Reading antibody substitutions against a peptidylprolyl isomerase

The target is a peptidylprolyl isomerase: MGVEIETLTPGDGRTFPKKGQRVVVHYVGTLADGKVFDSSRSRGKPFKFKIGHQEVIRGWEEGVAQMSVGQRAKLICSPDYAYGSKGHPGVIPPNATLTFDVDPELC

The starting binder is an antibody Fv with a heavy and a light chain: VH: EVQLVESGGGLVQPGGSLRLSCAASGFTKSNQSSHWVRQAPGKGLEWVAGIYLDSGNTYYADSVKGRFTISADTSKNTAYLQMNSLRAEDTAVYYCARDEESLLSTDSYWGQGTLVTVSS VL: DIQMTQSPSSLSASVGDRVTITCRASQDILMRLAWYQQKPGKAPKLLISWRGRLESGVPSRFSGSGSGTDFTLTISSLQPEDFATYYCQQFYDTAYTFGQGTKVEIK

This is the structural model for those sequences.
Amino acid sequence: MGVEIETLTPGDGRTFPKKGQRVVVHYVGTLADGKVFDSSRSRGKPFKFKIGHQEVIRGWEEGVAQMSVGQRAKLICSPDYAYGSKGHPGVIPPNATLTFDVDPELC
Amino acid sequence: EVQLVESGGGLVQPGGSLRLSCAASGFTKSNQSSHWVRQAPGKGLEWVAGIYLDSGNTYYADSVKGRFTISADTSKNTAYLQMNSLRAEDTAVYYCARDEESLLSTDSYWGQGTLVTVSS
Amino acid sequence: DIQMTQSPSSLSASVGDRVTITCRASQDILMRLAWYQQKPGKAPKLLISWRGRLESGVPSRFSGSGSGTDFTLTISSLQPEDFATYYCQQFYDTAYTFGQGTKVEIK
């Protein structure tokens, strides 16, 4: 339930993004079956957002907020922390668990 | 309310230069890019150039590399296409488009187009 | 560059017909495909983004499907206002490309 954080590369354990801070990330998103649905890495263009401003799904808001500088992690987002029972019509099915390999470039 | 207003089209001789402008308003998201797409008479759509407004990175179609330069002035919220060494095959309607990206969501807005005619 | 190949180049159809247009990418573009409609003398209008996300105000008779390299635009019951040229466009690469277009004409 919610977001599970699986560390791939440890961070410093003490420097975390603050509310309103602009975070720049690379990511790879996969469905429960392992199929990639989107990737910033293959495009070579990172994604930017302001943490705490609800610009991204709840799993990212809460998951990235718990990642320290240098950390890379998988964020395993339950449906209620992703696109919920409605899904993202035409894109993500209803009740989908989404996994994101997230690698922040800035904190 | 989003608006895009293009200007700067016209008649120019081969080898000449022209600068297109695209004034934008109403855009608020963090991930924005501006693009120029052209359409020659009776032909399909051709992407020409793009600028990613957060990084300033620019990208070009092979057909225009070295001749065209895309730029943006964020204080005026305006994108530009400087077109040099113009050729007859550059004759087209030039559309500006502005993209806003969220996670798994892209909105794309288009201007009305401006005609560029390259002719003797 | 990612090549986008549409099929057919043109078709003739009657009001009420089901119309299918296909688009093939030269490489995997995940779900980063858009469909545009263009009428003579007008700017292109975005119908569908992210393979299947229907844009606001676009009638539900339009739908998109596919993934990876093979994509389809379907008009379930063609209406008089649907006679136009349709383009697919990939936005997977930072440099976009369009298909050559499919002209839908009245029979």

The target site is a hydrophobic pocket lined by Y27, F37, V56, I57, W60, Y83 and F100. Beside it lie the loop from H88 to I92 and a charged rim including D38, R43, K45 and K48. The heavy CDR3 loop reaches into the pocket while other antibody loops meet its surroundings. Residues are numbered sequentially along each chain. All structures and binding outcomes here come from computer prediction, with no laboratory measurement.

What does heavy L103M + L104F do to the starting design?

Prediction: The pair makes a better predicted binder and becomes the best design so far. Heavy M103 trades leucine's contact with target Y27 for V56 and F100, keeping I57, W60 and a backbone hydrogen bond to Y83. Heavy F104 covers much the same surface as leucine, minus target I92. Flexible methionine may fit the pocket more closely, but this design cannot separate the two substitutions.

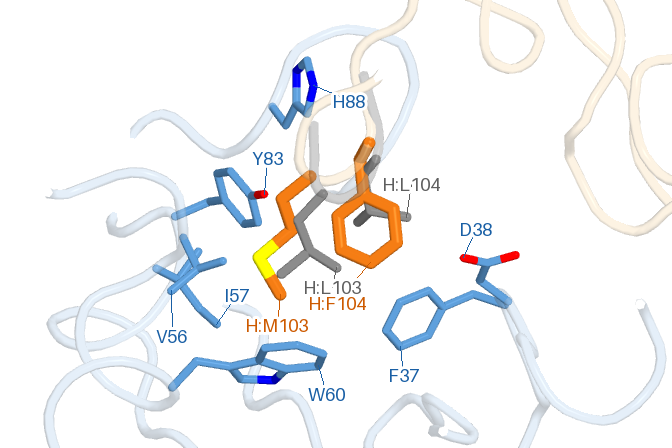
Heavy L103M + L104F near target F37, V56, I57, W60 and Y83, with old side chains gray, new ones orange and target residues blue. The close-ups each come from a single predicted structure, whose polar contacts are dashed; some don't hold up in repeat predictions, and the text doesn't count them.

What happens with heavy Y52F + light L30S?

Prediction: This is a far poorer predicted binder, and no reliable bound arrangement emerges. Heavy Y52 had rested against target K45, and light L30 against target V36, F37 and D38. Losing either the tyrosine hydroxyl or the leucine's hydrophobic bulk could be responsible.

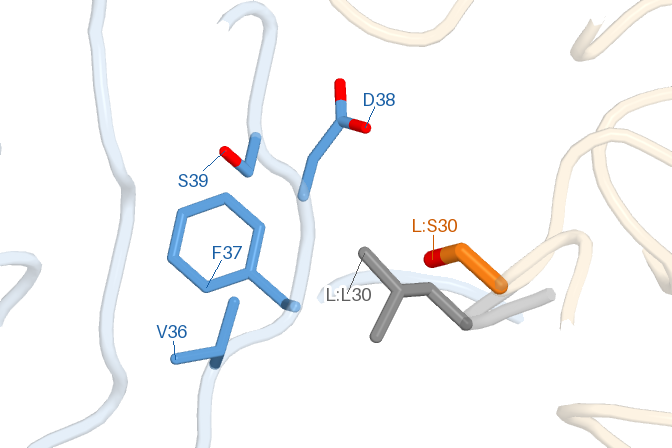
Light L30S beside target V36, F37, D38 and S39.

How does light L30I fare?

Prediction: It is a poorer predicted binder than the best design so far. Isoleucine still meets target V36 and F37 but leaves D38, and light Y92 loses its backbone hydrogen bond to target R43. Since the two side chains are isomers, branching closer to the backbone probably spoils the fit.

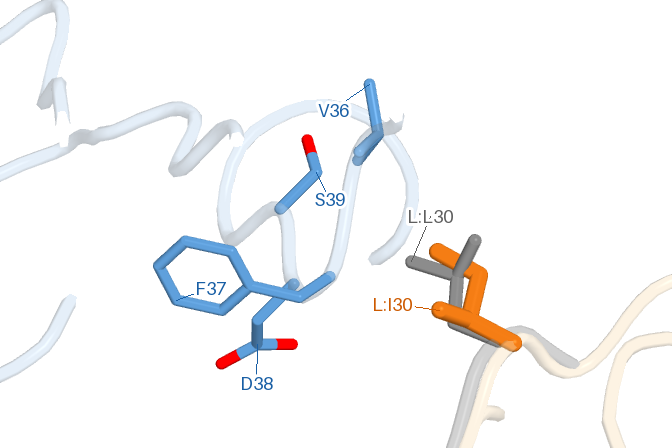
Light L30I with target V36, F37, D38 and S39.

What comes of light G52A?

Prediction: The result is a poorer predicted binder. Glycine only grazes target P89 and G90, whereas alanine sits against G90. Neighboring light R51 loses its hydrogen bond to the target V91 backbone, and heavy S30 its bond to target R22. Even a methyl group may shift how these loops meet.

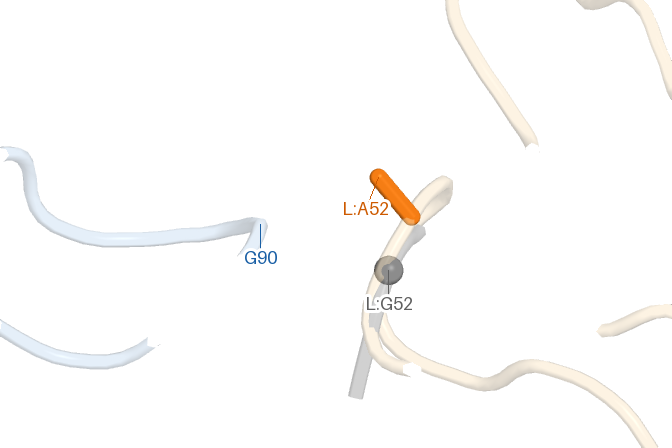
Light G52A next to target G90.

What is the effect of light R32D?

Prediction: Aspartate gives a far poorer predicted binder, with no dependable placement on the target. Arginine had formed a salt bridge with target D38 while lying against the similarly charged R43. The reversal would put a negative charge near D38, so pairing with that aspartate seems to matter more than relieving repulsion from R43.

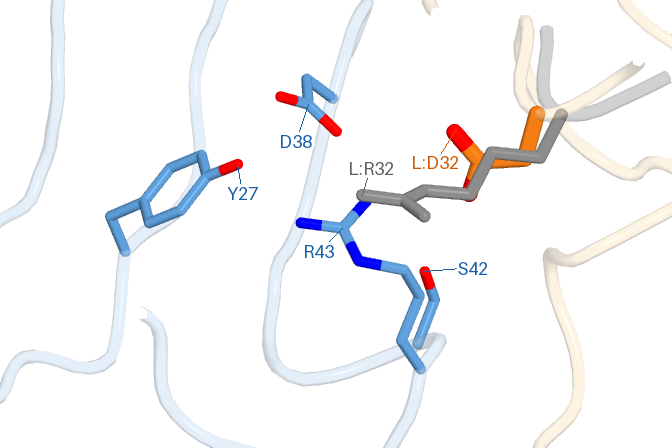
Light R32D among target Y27, D38, S42 and R43.

What about light L30V?

Prediction: This design is a much poorer predicted binder. Of leucine's target partners, V36, F37 and D38, valine retains only F37. Leucine, isoleucine and valine rank in that order, suggesting that hydrophobicity must come with enough reach to span this patch.

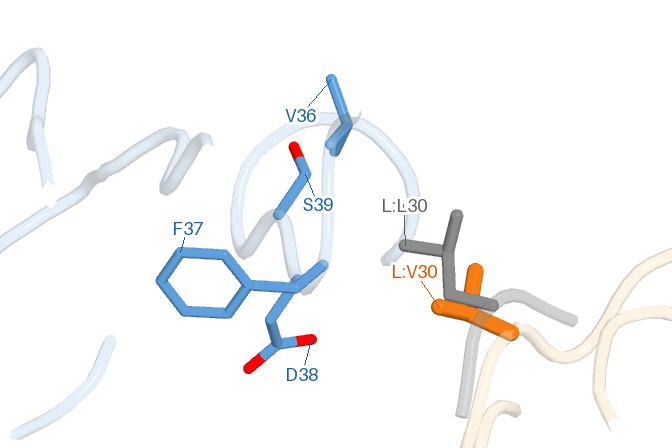
Light L30V alongside target V36, F37, D38 and S39.

Where does light F91L + Y92F lead?

Prediction: It leads to a far poorer predicted binder. Light position 91 only brushes target R43 with either side chain. Light F92 still touches target S42, but without a hydroxyl it loses the hydrogen bond there, and the R43 contacts go too. That is a plausible cause, although F91L could also disturb the loop's support.

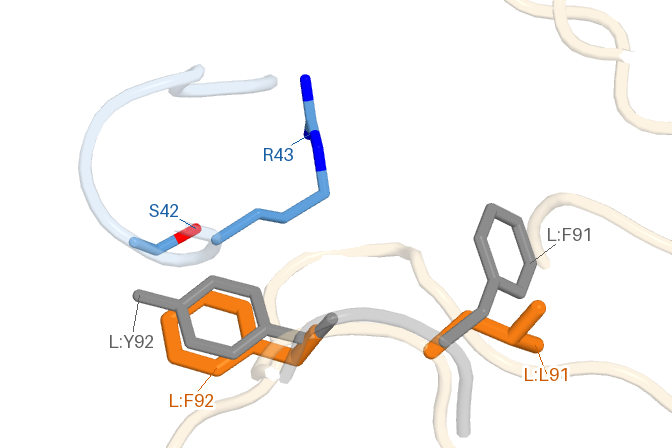
Light F91L + Y92F near target S42 and R43.

How does the design respond to heavy Y52K?

Prediction: It becomes a far poorer predicted binder. Tyrosine lay against target K45, while lysine finds no lasting partner on the target. An aromatic ring offers a flat surface for K45's long side chain, and another positive charge probably repels it.

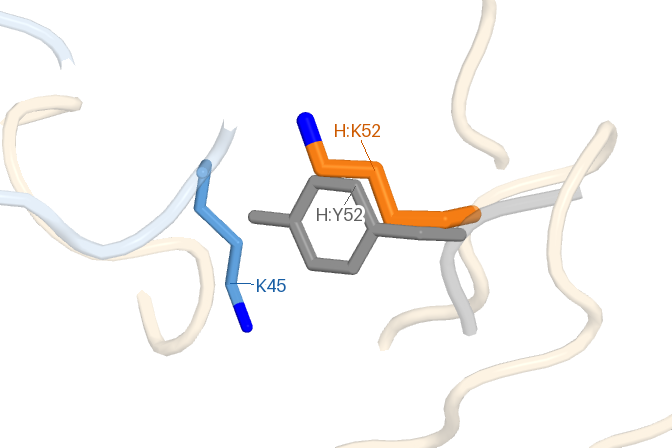
Heavy Y52K beside target K45.

What follows from heavy F104L?

Prediction: Restoring leucine gives a better predicted binder, now the best design so far, with heavy M103 retained. Heavy L104 gives up target D38 but adds contact with H88 and I92, keeping F37, Y83, V91 and its backbone bond to H88. Heavy M103 also reaches target F47, and heavy S105 hydrogen bonds to H88. The smaller side chain may let the whole loop settle better.

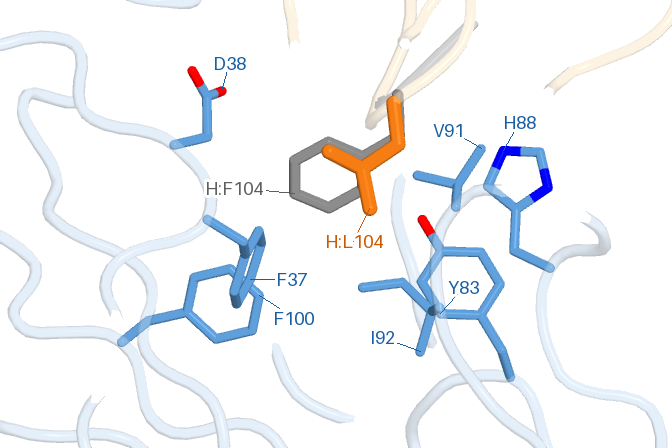
Heavy F104L among target F37, Y83, H88, V91 and I92.

What does heavy D54N + light G52F bring?

Prediction: Together they make a far poorer predicted binder. Neutral heavy N54 loses aspartate's salt bridge to target K45 and hardly reaches K48. Light F52 lies against target P89 and G90, while light L30 and M31 both lose target F37. Lost charge pairing and crowding by the ring are both possible explanations.

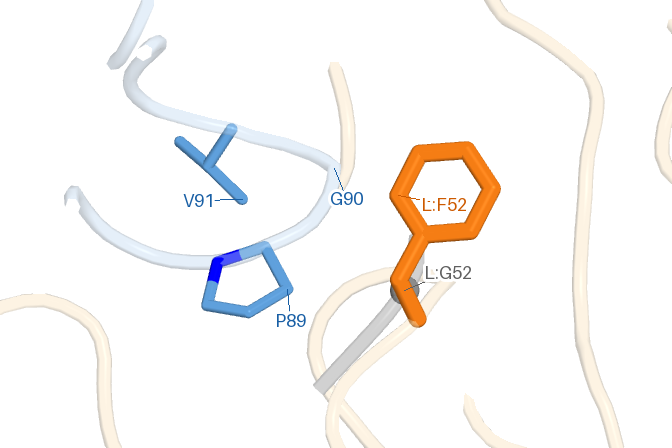
Light G52F against target P89, G90 and V91.

How does light M31Y compare?

Prediction: Tyrosine makes a poorer predicted binder. It keeps methionine's contacts with target F37 and V91 and adds a hydrogen bond to K35. However, light L30 loses target F37, and the bonds from heavy S105 to target H88 and light R51 to target V91 disappear. The rigid ring may gain its contact at the expense of the surrounding fit.

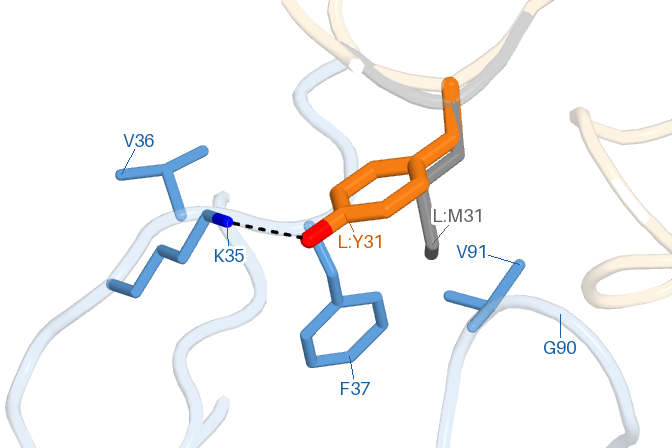
Light M31Y with target K35, F37 and V91.

What happens under light R32Y + Y92N?

Prediction: A far poorer predicted binder results. Light Y32 replaces the salt bridge to target D38 with hydrogen bonds to D38 and the S39 backbone. Light N92 still bonds to target S42 but leaves R43. Heavy E101 gains salt bridges to target R43 and K45, evidently without making up the difference. Either substitution could carry the cost.

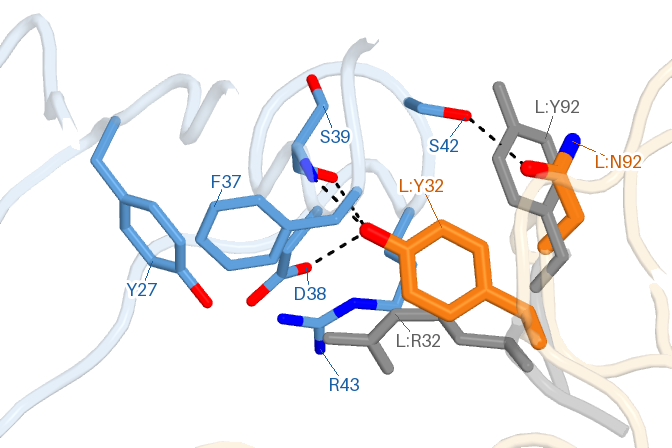
Light R32Y + Y92N near target D38, S39, S42 and R43.

What does heavy S105N change?

Prediction: It is about as good a predicted binder, and the best design so far keeps serine. Asparagine hydrogen bonds to target H88 just as serine does, so either small polar side chain appears to serve.

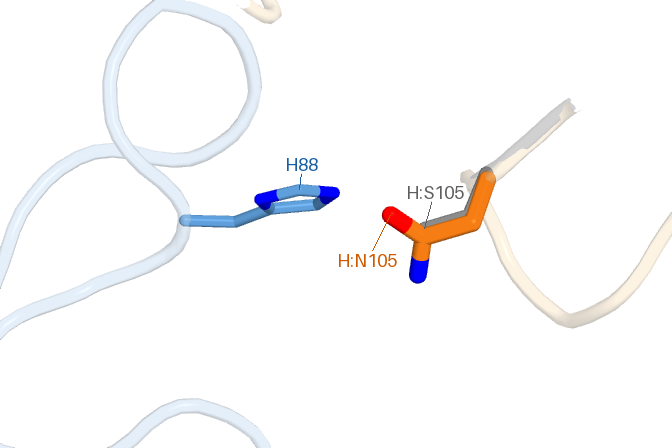
Heavy S105N next to target H88.

How does heavy D54N + L104F turn out?

Prediction: The combination is a much poorer predicted binder. Heavy N54 again lacks the salt bridge to target K45. Heavy F104 keeps leucine's partners and adds target D38, but heavy S105 loses target H88 and light Y92 loses target R43. Phenylalanine already trailed leucine here, and the larger drop suggests that removing the charge adds a cost.

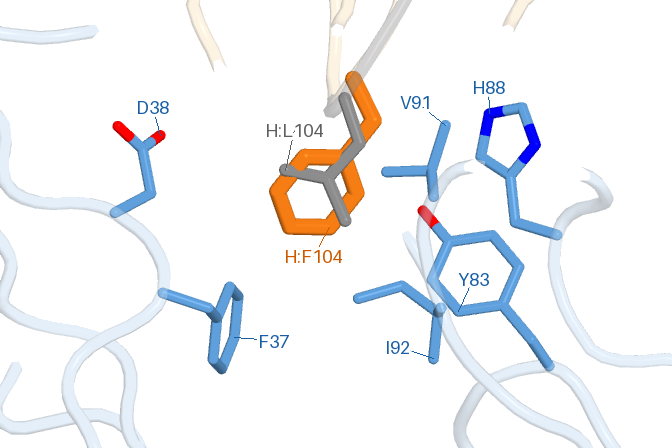
Heavy L104F with target F37, D38, Y83, H88, V91 and I92.

What is the outcome of light M31H?

Prediction: Histidine yields a far poorer predicted binder. It stays against target V91 and hydrogen bonds to the G90 backbone, but both it and light L30 lose target F37. A polar ring seems ill suited to this hydrophobic patch. Tyrosine, which itself kept F37, cost less.

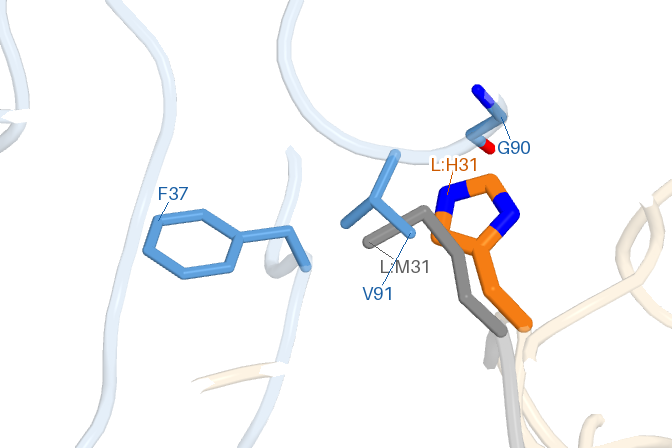
Light M31H near target F37, G90 and V91.

What do we get from heavy M103F + L104F?

Prediction: We get a far poorer predicted binder. Heavy F103 touches the same hydrophobic residues as methionine but loses the backbone hydrogen bond to target Y83. Heavy F104 shifts toward target D38 and F100, away from V91 and I92. Two adjacent rings may be too bulky for the loop to seat properly.

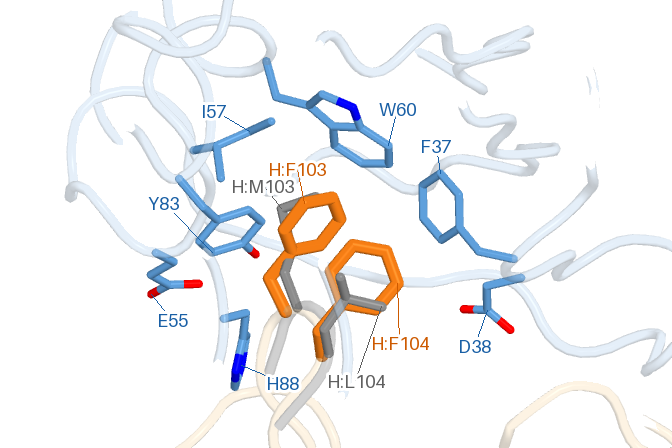
Heavy M103F + L104F among target F37, I57, W60, Y83 and H88.

What results from heavy S102R + light R32L?

Prediction: This is a far poorer predicted binder, lacking a credible bound structure. Heavy S102 had only skimmed target F47, and arginine adds bulk and charge at the pocket's edge. Leucine at light 32 cannot form the salt bridge to target D38. The two effects cannot be separated here.

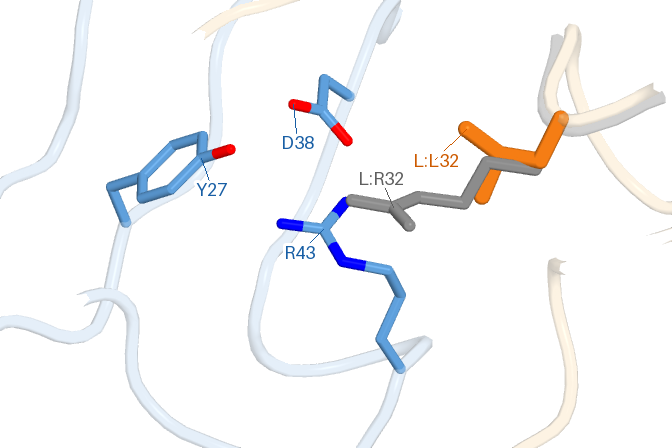
Light R32L beside target Y27, D38 and R43.

The best design overall is the one produced by heavy F104L: VH: EVQLVESGGGLVQPGGSLRLSCAASGFTKSNQSSHWVRQAPGKGLEWVAGIYLDSGNTYYADSVKGRFTISADTSKNTAYLQMNSLRAEDTAVYYCARDEESMLSTDSYWGQGTLVTVSS VL: DIQMTQSPSSLSASVGDRVTITCRASQDILMRLAWYQQKPGKAPKLLISWRGRLESGVPSRFSGSGSGTDFTLTISSLQPEDFATYYCQQFYDTAYTFGQGTKVEIK

It differs from the start only by heavy L103M, which therefore earns the credit for its better predicted binding. Its modelled interface is a confident one.

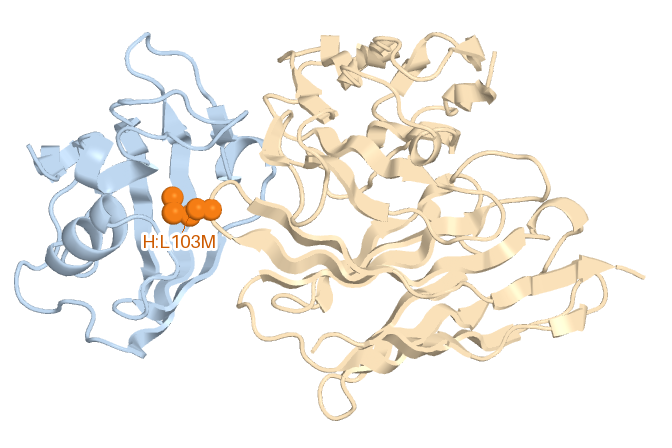
The final complex, with the target pale blue, the binder pale orange and the changed side chain at heavy 103 as orange spheres.

For this target, the predictions favor flexible or moderately sized hydrophobic side chains in the pocket. Methionine at heavy 103 reaches target F47, V56, I57, W60 and F100, and leucine at heavy 104 fits against F37 and the H88 loop, with backbone hydrogen bonds to Y83 and H88 holding the pair. Heavy 105 accepts serine or asparagine. Nearby, light L30 and M31 cover target F37, and light 52 does best as glycine.

On the rim, the predictions favor a positive light R32 opposite target D38 and an aromatic heavy Y52 against target K45. They also support keeping the negative heavy D54 near K45 and light Y92 at target S42 and R43, though those were only changed in combinations. They disfavor shortening light 30, adding rings at light 31 or heavy 104, and placing like charges opposite D38 or K45. A new contact seems to be worth little when it unsettles the ones around it.